# Editing a nanobody against acylphosphatase

The target is acylphosphatase: MDRAVRIIIHGRVQGVGFRYHARLKGRELKLRGYVRNLPDGSVEVVVRGPQIRIDAFLVFCRRGSPVARVERVEVRELRPGEADGLQGFEIRH

The starting nanobody, numbered sequentially along its chain, is: QVQLVETGGGLVQPGGSLRLSCTASGFTFNILAMTWYRQAPGKQRELVAVIIIEYGSTNYTDSVRGRFTISRDNTKNMVYLQMNSLKPEDTAVYYCNVDAGFSWGQGTQVTVSS

Folding the sequences together gives this model.
């Protein structure tokens, strides 16, 4: 069954290609969702799909893009319906 | 530069077991999760197993659940894939990864046939 999670990535994660690589990884893993920068300097991802693919996406989140410096990753499971309507995996602004 | 070396592949009969090893080096970030992928001839590379060390969790694709076990040596940058009850469908080159697919090793061949 599909799961949905909200991920908040803290560190030096904006302006370092994080969202670009997150979109590539999410599409590679055939996950639905989005990635966006938050005003506090962190990055938010909402992602839906099979748990093992979400786990593989979390590998990316802990690594970050090549020049990123990920310090902390927070994960919260979303309730049914909180990630409805997601198609593809896109950068949101 | 990240370097990945997979070992432990070989030829086995159906029902047999193999233990794959992965050594990772040449990186400047903390490794907190590791994956195993496999690629059979003519097919795309597919996800097999994930270990997320920070959360203490493992997960597997359905076709290997209950037969394969991913684990890590906490004292070394090594990860293992114990493969039991092997089937011909498990025949593939197996790859580990620590950097979300930015770097790949040569892999190790697993062949399951009578």
């Amino acid at each position: 069954m599909d799961r949905a999670v909200r991920i908040i990535i803290h560190g030096r994660v904006q302006g370092v290609g994080f969202r670009y690589h997150a979109r590539l990884k999410g599409r590679e893993l055939k996950l639905r969702g989005y990635v966006r920068n938050l005003p506090d300097g962190s990055v938010e991802v909402v992602v839906r799909g099979p748990q093992i693919r979400i786990d593989a996406f979390l590998v990316f989140c802990r690594r970050g893009s090549p020049v990123a410096r990920v310090e902390r990753v927070e994960v919260r499971e979303l309730r049914p319906g909180e990630a409805d309507g997601l198609q593809g995996f896109e950068i949101r602004h | 530069q990240v370097q990945l070396v997979e070992t432990g592949g070989g030829l086995v009969q159906p029902g047999g077991s193999l233990r794959l090893s992965c050594t990772a080096s040449g990186f400047t970030f903390n490794i907190l999760a590791m994956t195993w992928y496999r690629q059979a001839p003519g097919k795309q590379r597919e996800l097999v197993a994930v270990i997320i060390i920070e959360y203490g969790s493992t997960n597997y694709t359905d076709s290997v659940r209950g037969r394969f076990t991913i684990s890590r040596d906490n004292t070394k940058n090594m990860v293992y894939l114990q493969m039991n009850s092997l089937k011909p469908e498990d025949t593939a080159v197996y790859y580990c990864n620590v950097d979300a697919g930015f770097s790949w090793g040569q892999g190790t061949q697993v062949t399951v046939s009578s």

However plausible they look, the structures and binding effects described here are computed, not measured.

Variant 1. Two binder edits, phenylalanine 29 to lysine and valine 50 to phenylalanine, set against the starting design: predicted binding is about equivalent. In CDR1, Phe29 rests against target Arg63, whereas Lys29 puts a like charge beside it. In CDR2, Phe50 keeps the contact with target Asp55 and trades target Ala56 for Ile52. Elsewhere, hydrogen bonds appear, but the salt bridge from binder Glu54 to target Arg62 is lost. Gains and losses may cancel, and the starting design remains the current lead.

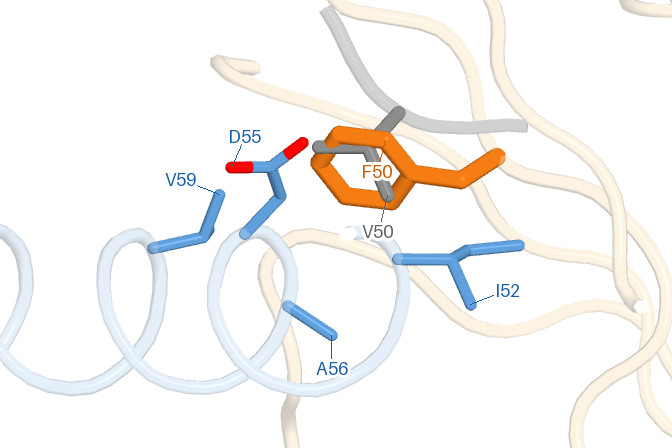
Valine 50 to phenylalanine, with the old side chain gray, the new one orange, and target Ile52, Asp55, Ala56 and Val59 blue. The close-ups each come from a single predicted structure, whose polar contacts are dashed; the text goes by what most predictions agree on, which may be fewer bonds.

Variant 2. With the edit of asparagine 59 to tyrosine, the predicted interaction is severely undermined. Binder Asn59 lies against target Ile52 and hydrogen-bonds to target Asp55. The variant has no reliable modelled pose, so its contacts are unknown. A large ring may simply not fit where the short amide does.

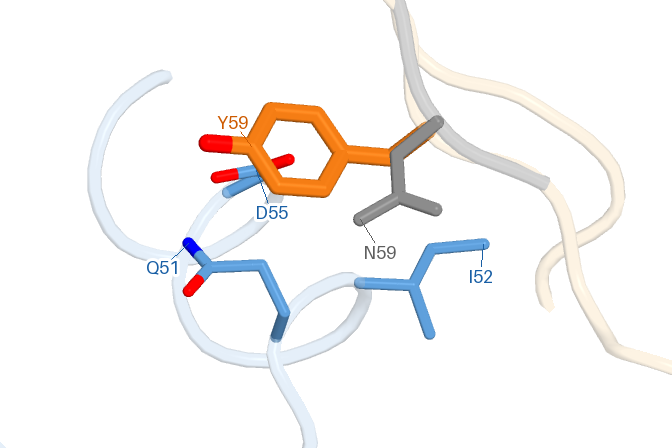
Asparagine 59 to tyrosine, laid onto the earlier pose beside target Gln51, Ile52 and Asp55.

Variant 3. The edit under evaluation is alanine 33 to glycine, and the result is predicted to bind more tightly than the current lead. The methyl group of Ala33, in CDR1, presses on target Val59, which glycine only grazes. Less contact can be useful: removing the methyl may relieve crowding or let the backbone settle more comfortably. Gly33 is carried forward.

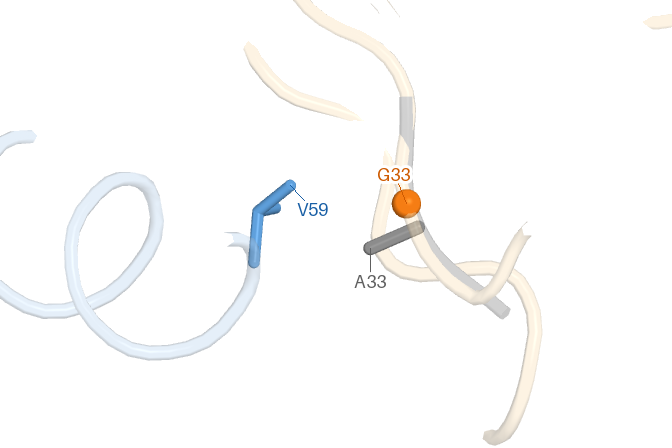
Alanine 33 to glycine, beside target Val59.

Variant 4. The alanine 100 to isoleucine variant's predicted grip is about as tight as before. In CDR3, Ala100 hydrogen-bonds through its backbone to target Lys25 and sits against target Phe60. Isoleucine meets target Arg63 instead. This looks like an even exchange of contacts, and the current lead keeps alanine.

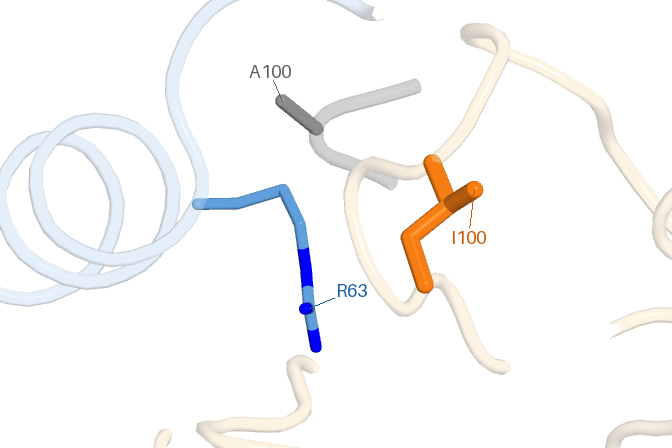
Alanine 100 to isoleucine near target Arg63, with the old binder laid onto the new pose.

Variant 5. Phenylalanine 29 to glutamine and isoleucine 52 to leucine, compared with the current lead: predicted binding is better. Binder Gln29 gives up most of the contact with target Arg63, while binder Leu52, in CDR2, touches target Asp55 and Leu58 just as isoleucine does. These contacts do not explain the gain, and this variant cannot divide the credit. Both edits are kept.

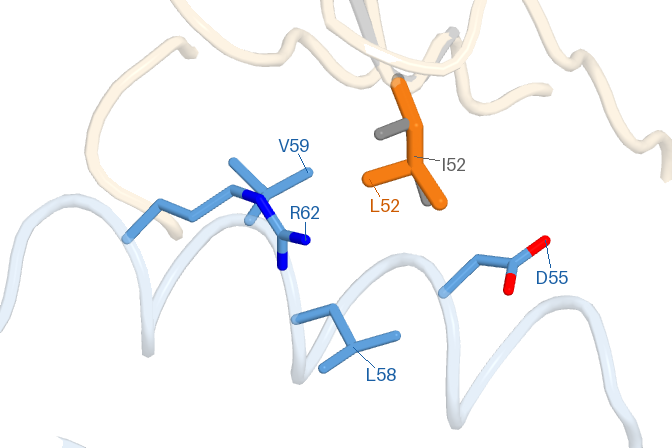
Isoleucine 52 to leucine, among target Asp55, Leu58, Val59 and Arg62.

Variant 6. After the edit of threonine 35 to methionine, the modelled interaction is essentially undisturbed in strength. Thr35 in CDR1 scarcely reaches target Ala56 and Val59, and the longer methionine settles against both. However, binder Val50, Leu52 and Tyr55 each lose a contact, so filling this space may displace the neighbours. Threonine stays.

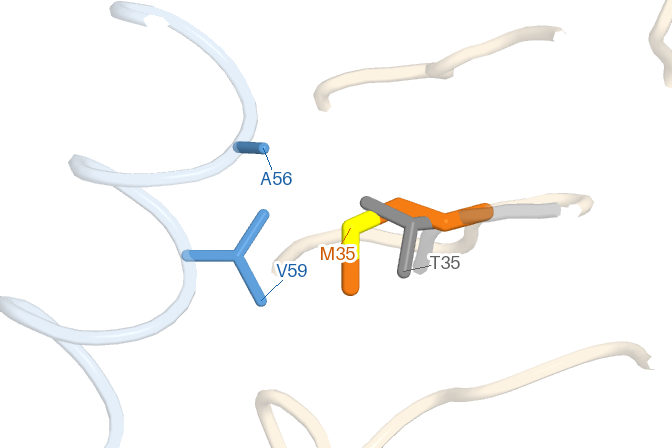
Threonine 35 to methionine, facing target Ala56 and Val59.

Variant 7. Here the edit is valine 50 to tryptophan, and the result is a far looser predicted binder than the current lead. Binder Val50 fits against target Asp55 and Ala56, but no trustworthy pose emerges with tryptophan. Since phenylalanine is tolerated here in variant 1, alongside another edit, the site may have room for a single ring but not a fused pair.

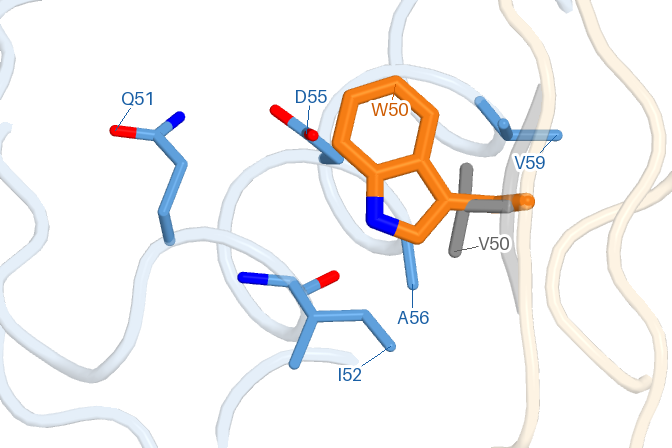
Valine 50 to tryptophan, laid onto the earlier pose near target Gln51, Ile52, Asp55, Ala56 and Val59.

Variant 8. The tyrosine 55 to arginine variant's computed hold on the target is neither clearly tighter nor looser. Tyr55 in CDR2 leans on target Arg62 and hydrogen-bonds to it, whereas arginine brings a second positive charge close by. The contacts suggest a penalty that does not appear, perhaps because flexible side chains can turn their charges toward water. The edit is not kept.

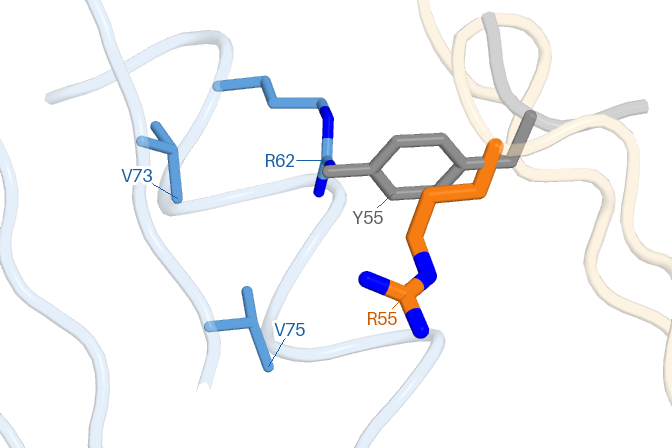
Tyrosine 55 to arginine, with target Arg62, Val73 and Val75.

Variant 9. Alanine 100 to tyrosine, set against the current lead: predicted binding is about the same. Binder Tyr100 gives up alanine's contacts with target Lys25 and Phe60 and only brushes target Arg63 and Gly64. Nearby, binder Phe102 exchanges target Pro66 for Leu24. As with isoleucine, extra bulk seems to rearrange the CDR3 contacts without improving them, so Ala100 remains.

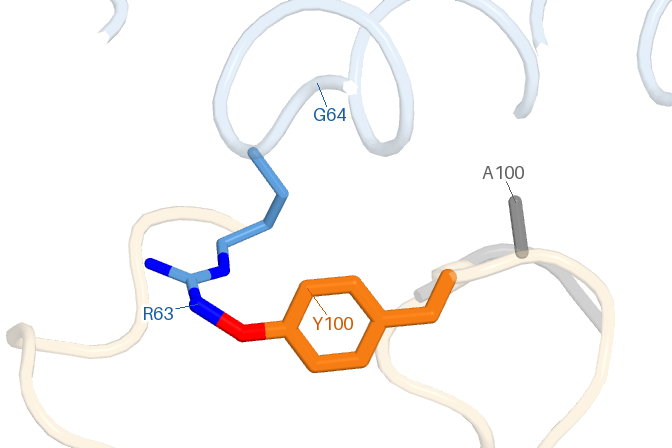
Alanine 100 to tyrosine near target Arg63 and Gly64, with the old binder laid onto the new pose.

Variant 10. With phenylalanine 27 to leucine and serine 57 to lysine, the predicted interaction is reinforced. Neither original residue has a lasting target contact. Leu27 in CDR1 just reaches target Arg63, Lys57 in CDR2 forms a salt bridge with target Asp55, and binder Leu52 gains contact with target Val59. The charge pair is the likelier cause, since lysine can span a gap that serine cannot, but it is not tested alone. Both edits join the current lead.

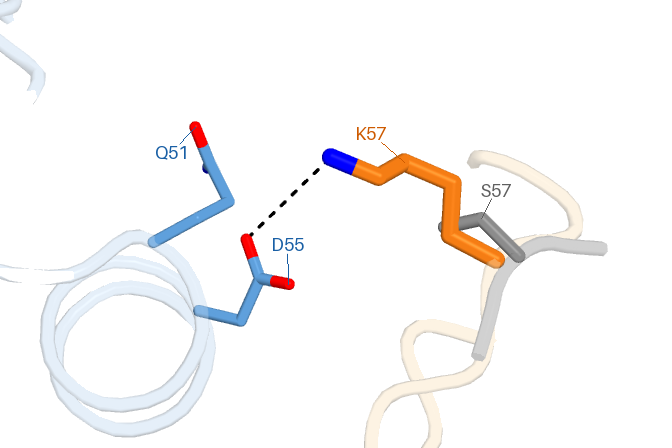
Serine 57 to lysine, beside target Gln51 and Asp55.

Variant 11. The edit being weighed is glutamine 29 to phenylalanine, and the result is expected to bind about as tightly as the current lead. Binder Gln29 now skims target Val70, and the restored ring returns to target Arg63. This indifference hints that Leu52 supplies the gain in variant 5, although the design has changed since. Gln29 stays.

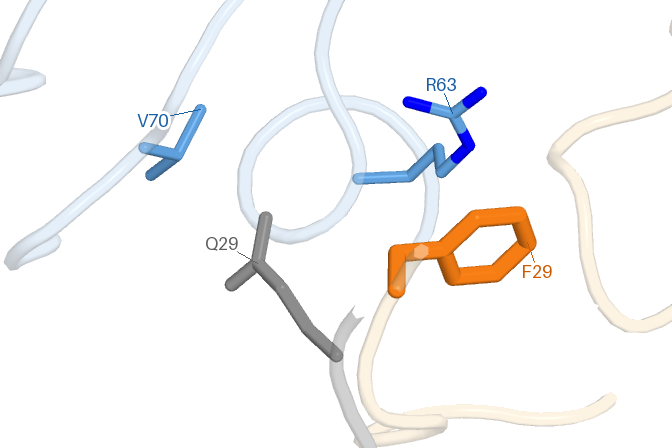
Glutamine 29 to phenylalanine, with target Arg63 and Val70.

Variant 12. With glycine 33 to alanine and lysine 57 to serine, the variant's predicted grip is looser than before. The methyl again presses on target Val59, and the salt bridge to target Asp55 disappears. Binder Leu52 loses target Val59, and target Lys25 swaps a hydrogen bond with binder Tyr37 for one with the backbone of binder Ala100. Both edits undo accepted changes, so either could contribute. Neither is kept.

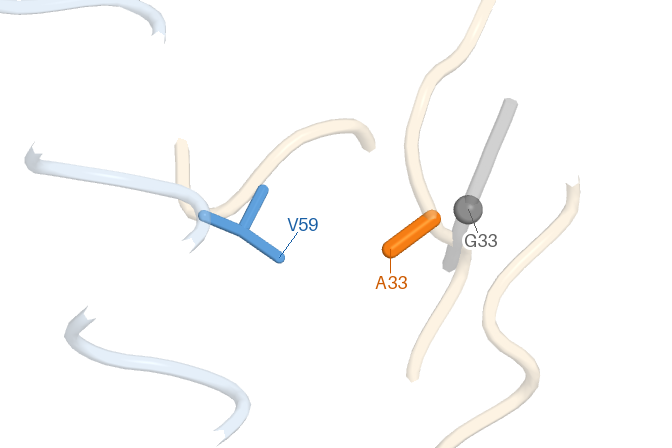
Glycine 33 to alanine beside target Val59, with the old binder laid onto the new pose.

Variant 13. Tyrosine 55 to arginine, now compared with a current lead carrying Leu27 and Lys57: predicted binding is roughly equivalent. Here binder Tyr55 hydrogen-bonds to the backbone of target Val73. Arginine preserves that bond and adds contact with target Val75. Both side chains are long hydrogen-bond donors, which may make them interchangeable. Tyrosine is retained.

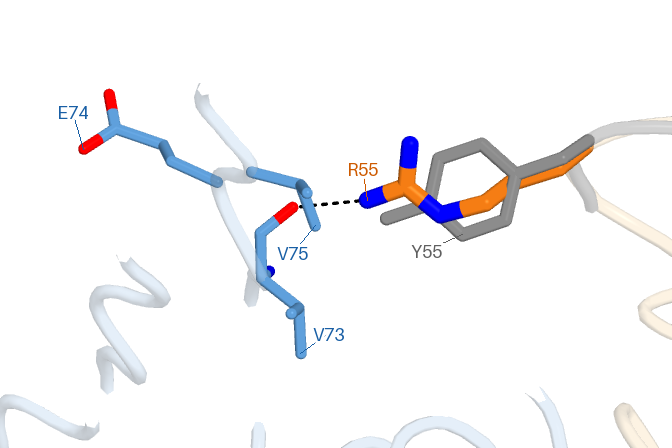
Tyrosine 55 to arginine, alongside target Val73, Glu74 and Val75.

Variant 14. Owing to the edit of asparagine 59 to isoleucine, the computed interaction is greatly weakened. Binder Ile59 touches target Gln51, Ile52 and Asp55, but its side chain cannot hydrogen-bond to that aspartate. New contacts form at target Arg63, while binder Tyr37 loses target Lys25 and binder Phe102 loses target Pro66. Together with variant 2, this suggests that the carboxylate needs a compact polar partner here. Asn59 stays.

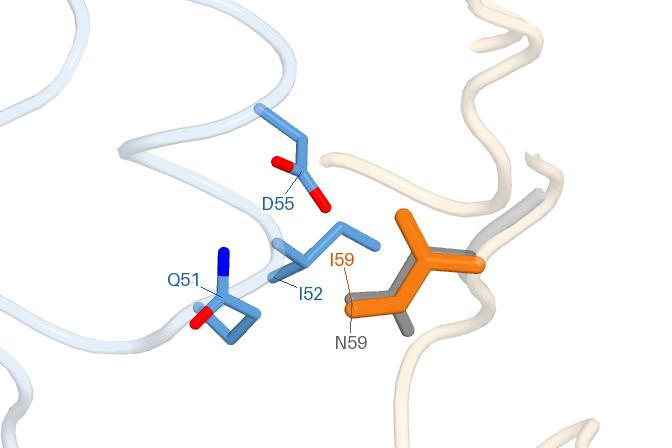
Asparagine 59 to isoleucine, among target Gln51, Ile52 and Asp55.

Variant 15. The edit in question is glycine 33 to phenylalanine, and the result is predicted to bind far more loosely than the current lead. Where glycine hardly meets target Val59, the ring presses on both it and target Ala56, and the binder shifts. Despite some new contacts, binder Leu32, Tyr37 and Leu47 lose target Arg62, Lys25 and Ala56, respectively. This supports the idea that position 33 has little room, and glycine stays.

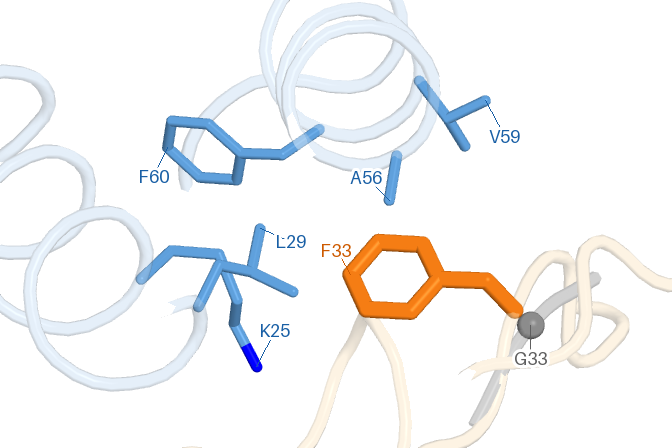
Glycine 33 to phenylalanine near target Lys25, Leu29, Ala56, Val59 and Phe60, with the old binder laid onto the new pose.

Variant 16. The phenylalanine 102 to aspartate variant's modelled grip is tighter than before. Phe102 in CDR3 lies against target His21, Ser65 and Pro66. Aspartate replaces that packing with a hydrogen bond to the histidine, and binder Leu47 in the framework gains contact with target Leu29. A small acidic group may suit this generally basic surface better than a ring does. Asp102 is carried forward.

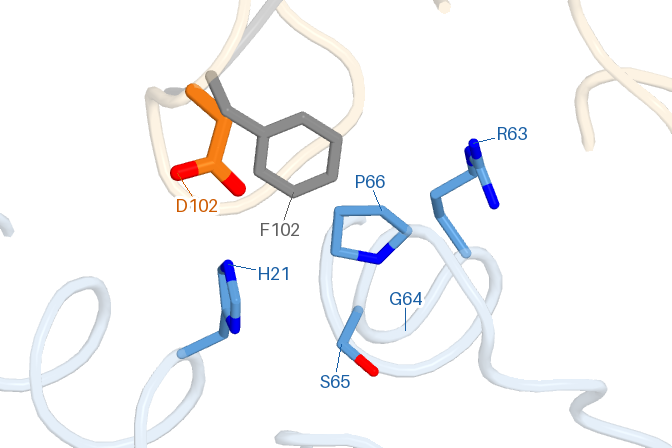
Phenylalanine 102 to aspartate, with target His21, Arg63, Gly64, Ser65 and Pro66.

Variant 17. Threonine 35 to glycine and tyrosine 55 to leucine, set against the current lead: predicted binding is worse. Glycine loses threonine's light touch on target Ala56 and Val59, and leucine cannot make tyrosine's hydrogen bond to target Val73. Binder Tyr37 and Leu47 also lose contacts, which new ones at target Arg63 apparently do not offset. Either edit could be responsible, and both are dropped.

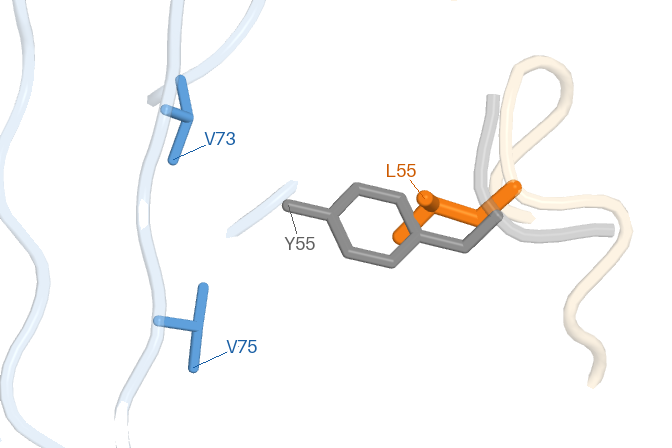
Tyrosine 55 to leucine, beside target Val73 and Val75.

Variant 18. With the edit of leucine 27 to tryptophan, the predicted strength of the interaction is little changed. Binder Leu27 only grazes target Arg63, while the broad indole ring lies against it. As at binder position 29, more contact with this arginine brings no clear benefit, possibly because its side chain is mobile. Leu27 remains.

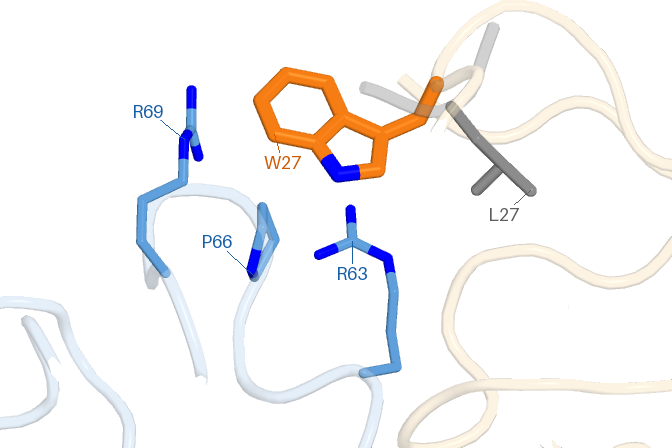
Leucine 27 to tryptophan, near target Arg63, Pro66 and Arg69.

Variant 19. The edits under evaluation are glycine 33 to alanine and tyrosine 55 to leucine, and the result is a much looser predicted binder than the current lead. The methyl returns against target Val59, the hydrogen bond to target Val73 vanishes, and the pose shifts. Binder Ala100 replaces binder Tyr37 in bonding to target Lys25, and binder Leu47 loses target Leu29 and Ala56. Variant 3 gives reason to suspect alanine, but leucine's share is unknown. Neither edit is kept.

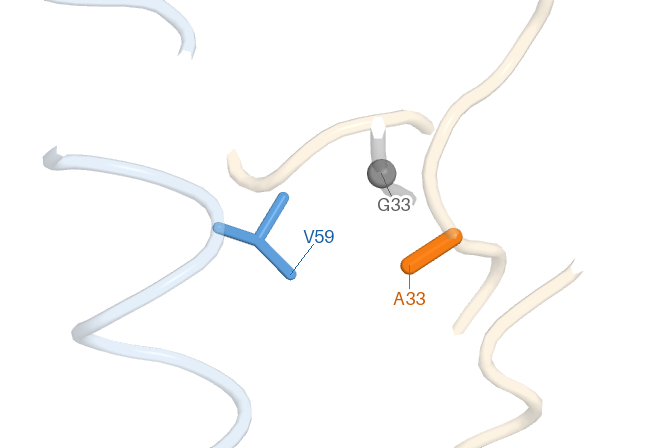
Glycine 33 to alanine, next to target Val59.

The best design overall is variant 16: QVQLVETGGGLVQPGGSLRLSCTASGLTQNILGMTWYRQAPGKQRELVAVILIEYGKTNYTDSVRGRFTISRDNTKNMVYLQMNSLKPEDTAVYYCNVDAGDSWGQGTQVTVSS

It carries Leu27, Gln29, Gly33, Leu52, Lys57 and Asp102. It is predicted to bind far better than the starting design, and its interface is modelled with confidence.

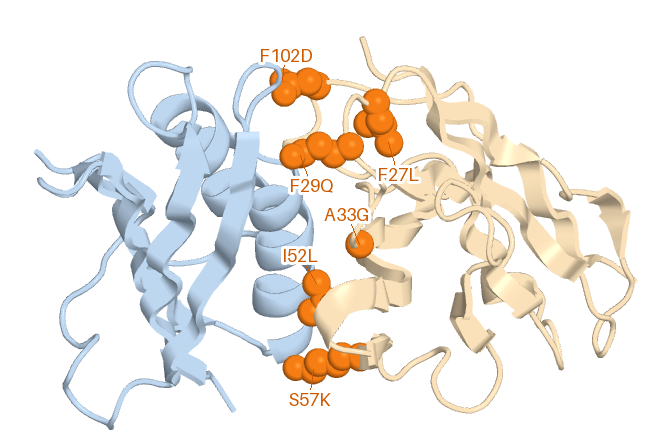
The whole final complex, with the target pale blue, the binder pale orange, and side chains that differ from the start as orange spheres.

The predictions favor a binder that fits closely against the target helix running through Ile52, Asp55, Ala56 and Val59. Medium-sized hydrophobic side chains, binder Leu47, Val50 and Leu52, cover this surface, and glycine is preferred at binder position 33. Target Asp55 appears best served by a compact hydrogen-bond donor, binder Asn59, and probably by the positive charge of binder Lys57. Target Arg62 pairs with binder Glu54 and rests against binder Leu32.

Around that core, the favored contacts are mostly polar. Binder Asp102 bonds to target His21, and a long donor at binder position 55, tyrosine or arginine, reaches the backbone of target Val73. Binder Tyr37, Asn97 and the backbone of Asp99 hold target Lys25, though none is tested by an edit. Alanine suffices at binder position 100, against target His21 and Phe60.

The predictions disfavor added bulk at binder position 33, tryptophan at 50, and tyrosine or isoleucine at 59. Leucine at 55 is suspect, although it appears only in paired edits. Larger side chains at binder positions 27, 29, 35 and 100 make new contacts without a predicted gain, so fit and suitable polar partners seem to matter more to this target than extra contact does.